# Fitting a nanobody to a barnacle mannose-binding protein

How does a binder cover a patch of aromatic and aliphatic side chains while also satisfying the backbone groups and acidic residues around it? That is the problem posed by this site on the mannose-binding protein of Amphibalanus amphitrite. The structures here are computed models, and every effect on binding is a prediction drawn from them.

Target sequence: MLIPDWLALTDGECFLPLVPPFSSMDADEAVQTCHFFGADVTLPEVLSAPSQERVHLLTGGNSAWLGLRRANSSSPWLWQGGRPANYTHWRDGQPYDTNGRDCVAMDRDGYWSNVDCNSYNYFVICYYKLA

Starting nanobody: QVQLQESGGGLVQAGGSLRLSCAASGRTDSLIAIGWFRQAPGKEREFVTAISWPTGPTNYADSVKGRFTISRDNAKNTAYLQMNSLKPEDTAVYYCAGAQVGRGNRFSVTLYWGQGTQVTVSS

Predicted structure:
Amino acid sequence: MLIPDWLALTDGECFLPLVPPFSSMDADEAVQTCHFFGADVTLPEVLSAPSQERVHLLTGGNSAWLGLRRANSSSPWLWQGGRPANYTHWRDGQPYDTNGRDCVAMDRDGYWSNVDCNSYNYFVICYYKLA
Amino acid sequence: QVQLQESGGGLVQAGGSLRLSCAASGRTDSLIAIGWFRQAPGKEREFVTAISWPTGPTNYADSVKGRFTISRDNAKNTAYLQMNSLKPEDTAVYYCAGAQVGRGNRFSVTLYWGQGTQVTVSS
Repeated sequence: MLIPDWLALTDGECFLPLVPPFSSMDADEAVQTCHFFGADVTLPEVLSAPSQERVHLLTGGNSAWLGLRRANSSSPWLWQGGRPANYTHWRDGQPYDTNGRDCVAMDRDGYWSNVDCNSYNYFVICYYKLA
Repeated sequence: QVQLQESGGGLVQAGGSLRLSCAASGRTDSLIAIGWFRQAPGKEREFVTAISWPTGPTNYADSVKGRFTISRDNAKNTAYLQMNSLKPEDTAVYYCAGAQVGRGNRFSVTLYWGQGTQVTVSS
């Protein structure tokens, strides 16, 4: 783990927003960039309403990647490490079952949308859960 | 601003070795890490390795563990990447990256990038 202890936030979670311009990273590039800070550092897991509010504030009014993915349109949505999403904040009518929208972004208003993993339009926040 | 200058790239045969350098200059007082990414033609940029600037812990991509070693010389503000047992798959432009933390209300990180150095591994 390369993040200094004073950057770690309370409740065993650390969020590290990357200052623009990182809106040119797709979901896989964003994960690779987050690995700079540690092997287990990746896109945000949103496990509760408090975490949802924290991530939304850190976006600064931008749309941002979340670390929720599915393998294909018939697969479950999983956080990194395989944990299913118990807490959700989906936009009404989403997730869509549409092919090729197998990644998730938090929209500017905080609701989640499933999106193309190859999109370049999303802010990057790196996430680490302390042991 | 932080400036990063890579050097040490080149052409090498498979099984050979190269050593890359990344010299940091400018406002380096809140630099927390230096490392490398690489990008092969037609592929996305991928993480290779990084080292913590204050304390020395390291992180490696699985594809390079045991073959690559990152180190630092704090007196020269320079990180080194020793690349051993090189394979044609290691052929890429290698970009040095440095992470700097702002002390504002948000604890955000800025990544600075070097211009890249070409590493070509012939079979």

Numbering runs sequentially along each chain, with no antibody scheme. Each round mutates the incumbent, the best design so far, and mutations carry forward only if the variant beats it.

## Round 1

True or false: T58G+A99Y+V109T+L111K binds about as well as the incumbent? False; predicted binding is far worse.

In the incumbent, CDR3 residues Ala99, Val109 and Leu111 cover target Leu16, Phe22, Phe36 and Phe37, while Thr58 in CDR2 grazes target Leu2. The variant cannot be placed reliably. Added bulk, polarity and charge may all suit this greasy surface badly, but their effects cannot be separated.

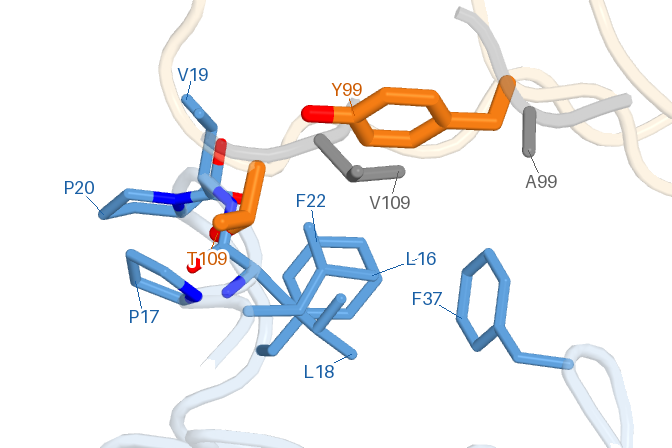
V109T and A99Y laid onto the incumbent's pose near target Leu16, Phe22 and Phe37, with old side chains gray, new ones orange and target residues blue. Each close-up shows one of several predicted models, with close polar atoms joined by dashes; some don't hold up in repeat predictions, and the text doesn't count them.

## Round 2

Does N59S improve binding? No, the models make it much worse.

Asn59 in CDR2 hydrogen-bonds to the backbone of target His35 and rests against Gly38. Serine only brushes this region, and is probably too short to keep the bond.

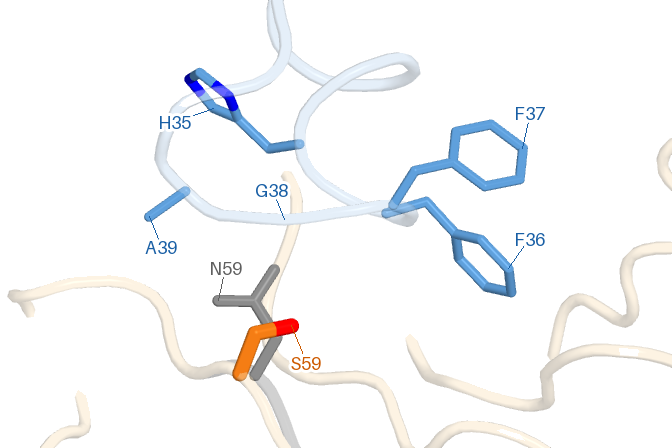
N59S beside target His35, Phe36 and Gly38.

## Round 3

Is V109M a poorer binder than the incumbent? Yes, far poorer by prediction.

Binder Val109 contacts target Leu16 and Phe37, and its backbone hydrogen-bonds to those of target Pro17 and Val19. Methionine leaves no dependable model of the complex. It is also hydrophobic, so its length is the likelier trouble.

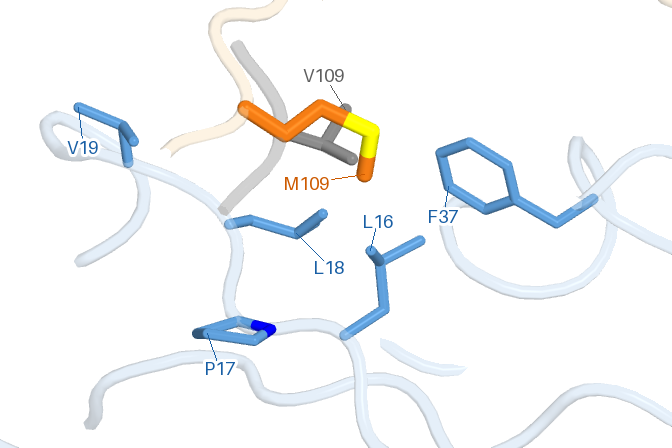
V109M laid onto the incumbent's pose near target Leu16, Pro17, Val19 and Phe37.

## Round 4

What would you anticipate from R106W? Essentially no change in predicted binding.

Arg106 in CDR3 has no lasting partner on the target. Tryptophan reaches target Leu58, but this extra hydrophobic contact brings no evident gain.

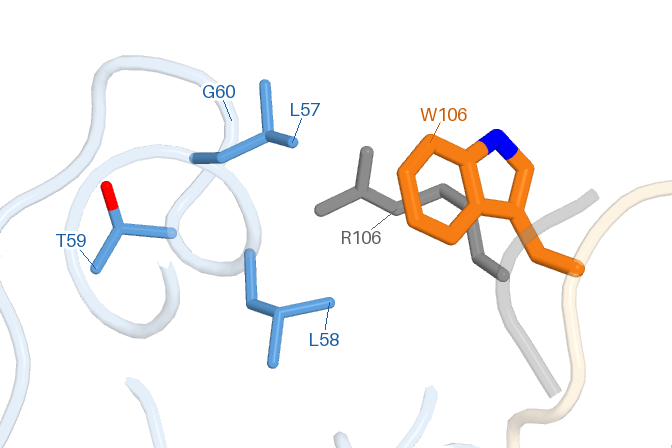
R106W beside target Leu58.

## Round 5

How does I34M+V101I+V109A+L111F look? Unremarkable, with modeled binding about unchanged.

Binder Phe111 trades leucine's contact with target Phe22 for Leu18, Thr33, Phe36 and Phe37. Ala109 keeps the backbone bonds and target Leu16 but gives up target Phe37. Ile101 loses valine's hold on target Trp6, and Met34 in CDR1 skims target Phe36 as isoleucine does. Gains and losses may cancel.

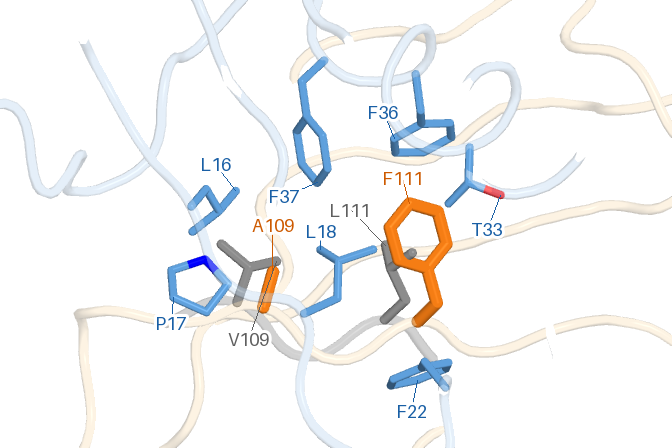
V109A and L111F among target Leu16, Leu18, Phe22, Thr33, Phe36 and Phe37.

## Round 6

Can you tell how binding shifts, if at all, with A99N+V101E+F107L+L111A? The prediction shifts sharply downward.

The original CDR3 side chains meet target Phe36 and Phe37 (Ala99), Trp6 (Val101), Leu7 (Phe107) and Phe22 (Leu111). The variant's position on the target is uncertain. Making two of these side chains polar and shrinking the others plausibly strips away hydrophobic cover.

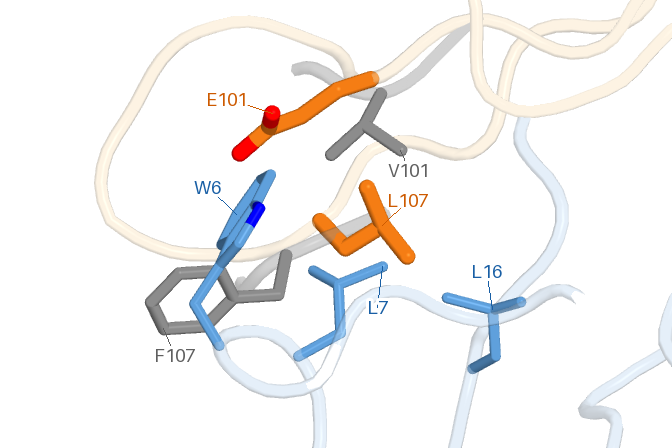
F107L and V101E laid onto the incumbent's pose near target Trp6, Leu7 and Leu16.

## Round 7

True or false: A33W and the incumbent bind about equally? False; the variant is expected to bind far worse.

Ala33 in CDR1 sits against target Phe36. With tryptophan no convincing complex emerges, suggesting that there is no room for so large a ring.

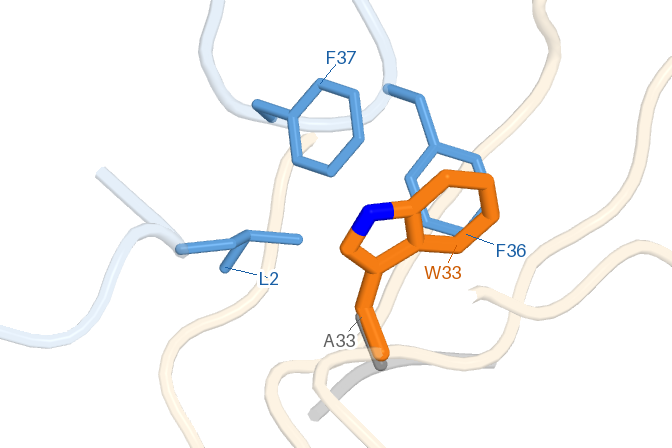
A33W laid onto the incumbent's pose near target Leu2, Phe36 and Phe37.

## Round 8

Does R106P+F107L+V109A+L111F improve binding? Yes, predicted binding improves, and this variant becomes the incumbent.

Binder Leu107 keeps phenylalanine's contact with target Leu7 and adds Trp6. Phe111 leaves target Phe22 for Thr33, Phe36 and Phe37, while Ala109 releases target Phe37 but retains Leu16 and the backbone bonds. Pro106, like arginine, makes no persistent contact, though it may stiffen the loop. Elsewhere, binder Asn59 gains target Leu2.

V109A+L111F also appears in the neutral round 5, with different companions, so no single mutation earns the credit.

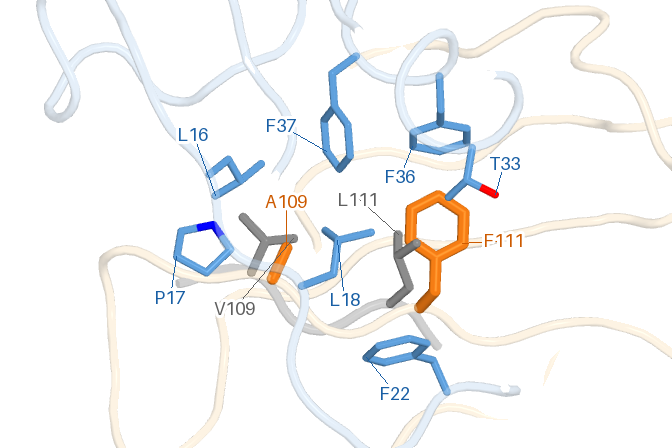
V109A and L111F near target Leu16, Pro17, Thr33, Phe36 and Phe37.

## Round 9

Is I34F+G35I+N59W+F111L a poorer binder than the incumbent? Yes, much poorer in the models.

Binder Ile34 and Gly35 lie at the fringe of target Phe36, Asn59 bonds to the backbone of target His35, and Phe111 covers target Thr33, Phe36 and Phe37. The variant finds no trustworthy fit. Crowding and the loss of the asparagine amide are suspects, alongside the return to leucine at 111.

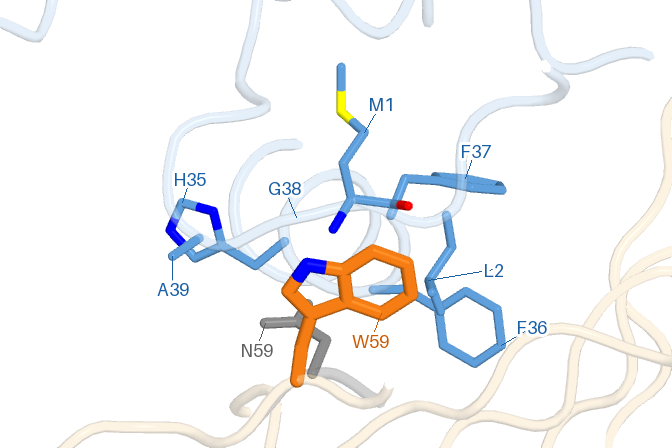
N59W laid onto the incumbent's pose near target Leu2, His35 and Gly38.

## Round 10

If you tried A99L, what would you expect? A steep decline in computed binding.

The methyl group of binder Ala99 nestles against target Phe36 and Phe37. Leucine yields no reliable arrangement despite being hydrophobic, which points to a tight space. Crowding could also contribute to the results with tyrosine and asparagine in rounds 1 and 6.

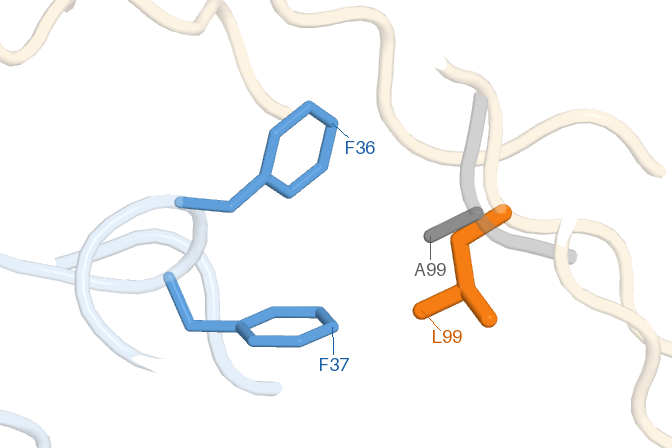
A99L laid onto the incumbent's pose beside target Phe36 and Phe37.

## Round 11

How does A109I look for binding? About level with the incumbent, by prediction, so alanine stays.

Binder Ile109 exchanges target Leu16 for Leu18 and Phe37, and preserves the backbone bonds to target Pro17 and Val19. Alanine, valine and isoleucine all support that pairing, which may matter more than the particular side-chain contacts.

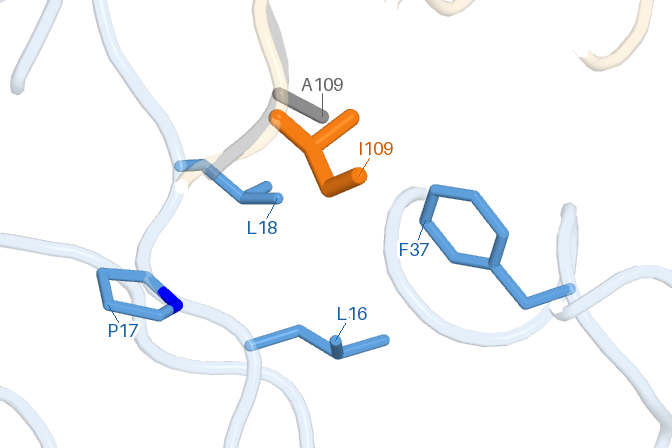
A109I among target Leu16, Pro17, Leu18 and Phe37.

## Round 12

Which way, if any, does P57A move binding? The prediction hardly moves.

Proline and alanine at this CDR2 position both just brush target Leu2. Binder Asn59 loses its own contact with Leu2, apparently at little cost.

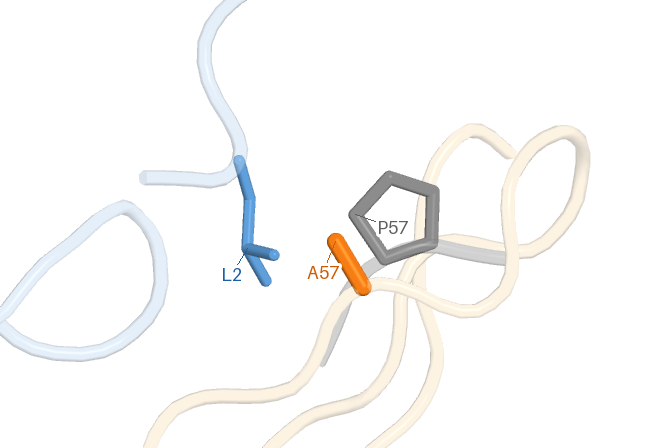
P57A near target Leu2.

## Round 13

True or false: S108D binds about as well as the incumbent? False; modeled binding is far worse.

Ser108 in CDR3 lies against target Pro17, next to the backbone pairing. With aspartate, the models settle on no credible complex. A carboxylate may be costly to bury beside a nonpolar ring and backbone carbonyls.

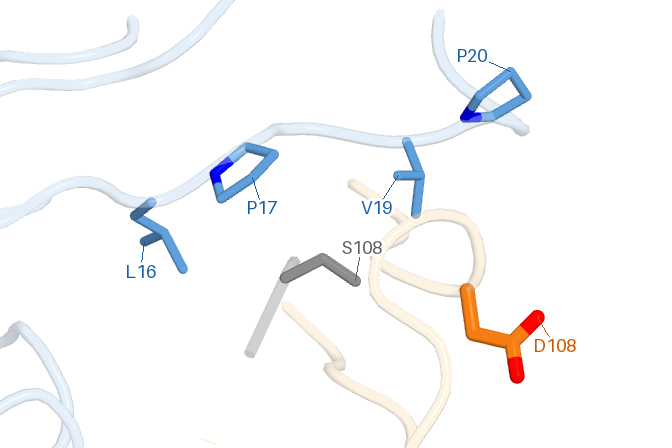
S108D laid onto the incumbent's pose near target Pro17 and Val19.

## Round 14

Does I34L+A97T+P106E+F111Y improve binding? No, predicted binding falls a long way.

Binder Ile34 and Ala97 only graze target Phe36, Pro106 has no steady partner, and Phe111 covers target Thr33, Phe36 and Phe37. The variant cannot be positioned with confidence. Burying tyrosine's hydroxyl is one possible cost, but any of the mutations could contribute.

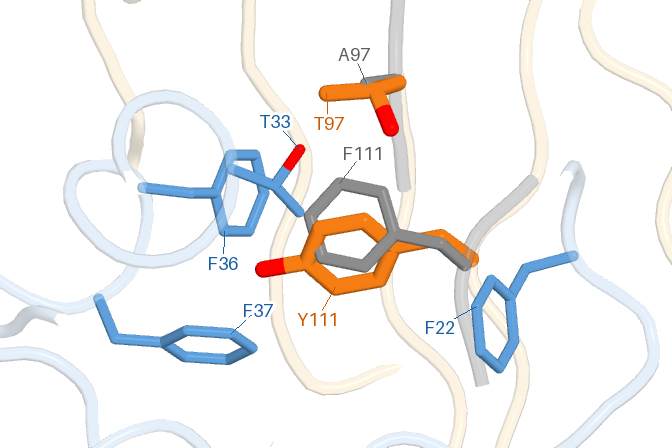
F111Y and A97T laid onto the incumbent's pose near target Thr33, Phe36 and Phe37.

## Round 15

Is I34P a poorer binder than the incumbent? Yes, it is predicted to be far poorer.

Binder residue 34 skims target Phe36 either way, and Asn59 swaps target Leu2 for Ala39. These small changes do not explain the drop. Proline lacks a backbone NH and may disturb the strand at the base of CDR1.

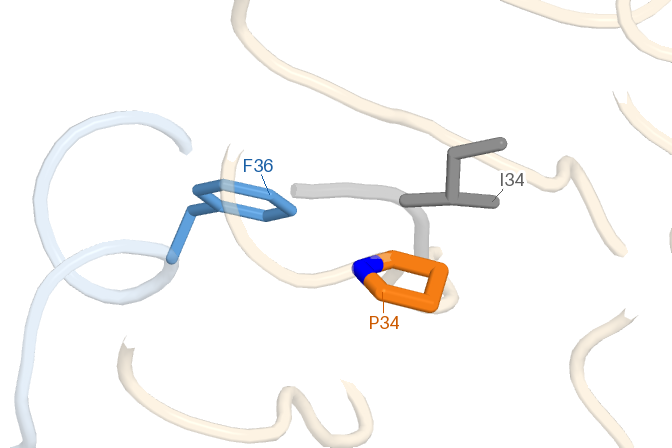
I34P beside target Phe36.

## Round 16

What outcome would you anticipate for Y112P? A large decline in predicted binding.

Tyr112 in CDR3 makes no regular contact with the target, yet the variant has no dependable fit. Contacts offer no explanation; proline may distort the backbone that positions binder Phe111.

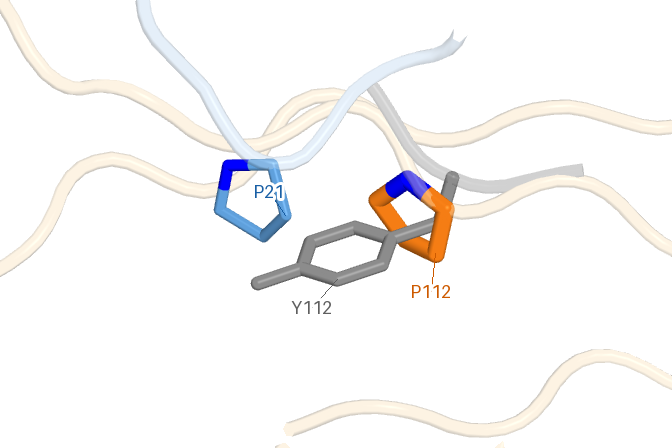
Y112P laid onto the incumbent's pose near target Pro21.

## Round 17

How does A50S+S52K+L107F+F111H look? Poor; computed binding deteriorates greatly.

In CDR2, Ala50 meets target Phe36 and Ser52 grazes target Leu2. In CDR3, Leu107 covers target Trp6 and Leu7, and Phe111 covers target Thr33, Phe36 and Phe37. The variant's placement is unresolved. Polar groups on both sides of target Phe36 may be unwelcome, though no mutation is isolated here.

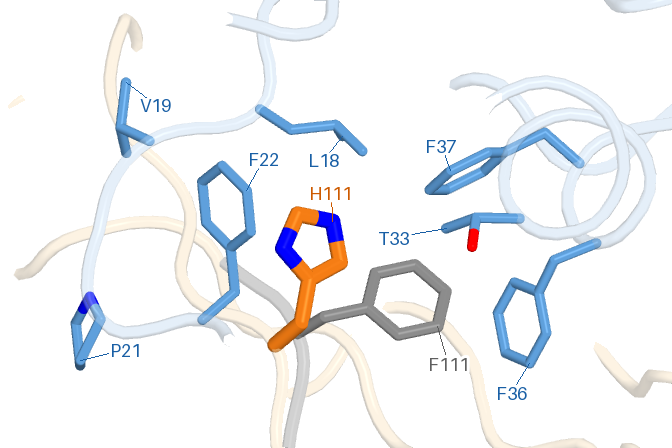
F111H laid onto the incumbent's pose near target Leu18, Thr33, Phe36 and Phe37.

## Round 18

Can you tell how binding shifts, if at all, with S52K alone? The prediction shifts upward, and this variant becomes the incumbent.

Where binder Ser52 only grazes target Leu2, lysine lies against it and forms a salt bridge with target Asp5. A hydrocarbon stem with a positive tip seems well matched to these neighbors. The drop in round 17 therefore probably comes from the other mutations or their combination with this one.

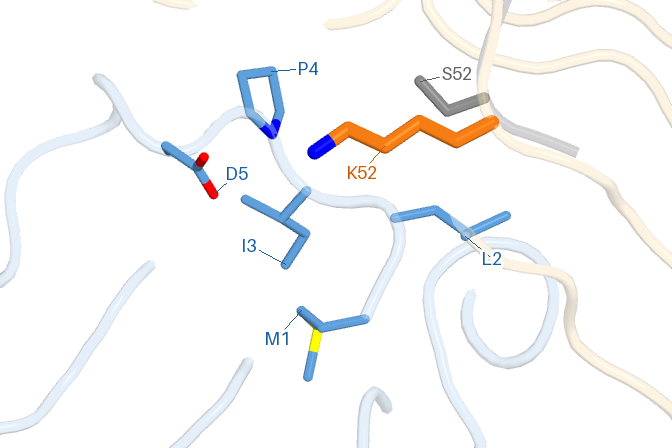
S52K beside target Leu2 and Asp5.

## What this target wants from a binder

The best design carries S52K+R106P+F107L+V109A+L111F. It is predicted to bind far better than the starting nanobody, and its interface is modeled with confidence.

Final nanobody: QVQLQESGGGLVQAGGSLRLSCAASGRTDSLIAIGWFRQAPGKEREFVTAIKWPTGPTNYADSVKGRFTISRDNAKNTAYLQMNSLKPEDTAVYYCAGAQVGRGNPLSATFYWGQGTQVTVSS

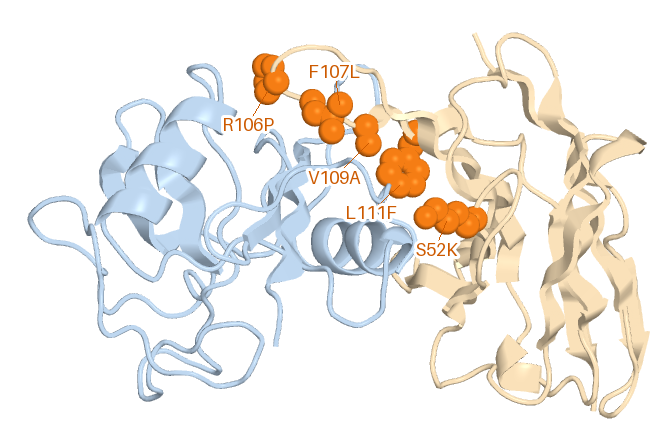
The whole final complex, with the target pale blue, the binder pale orange and side chains that differ from the start as orange spheres.

The predictions favor a close hydrophobic fit around target Phe36 and Phe37. The binder supplies small alanines at 33, 50 and 99, with aromatic rings from framework Phe37 and Phe47 and from CDR3 Phe111. Binder Val101 and Leu107 extend the nonpolar cover to target Trp6 and Leu7.

They also favor precisely placed polar groups: binder Asn59 reaching the backbone of target His35 and Phe36, and binder Lys52 reaching target Asp5. At binder position 109, alanine, valine or isoleucine preserves the backbone pairing with target Pro17 and Val19. Framework Glu44 remains close to like charges on target Asp26, Asp28 and Glu29, but no round tests it.

In the binder, the models argue against bulk at 33 or 99, serine at 59, aspartate at 108, methionine at 109, and proline at 34 or 112. Polar replacements at 111 also look unfavorable, though they appear only alongside other mutations.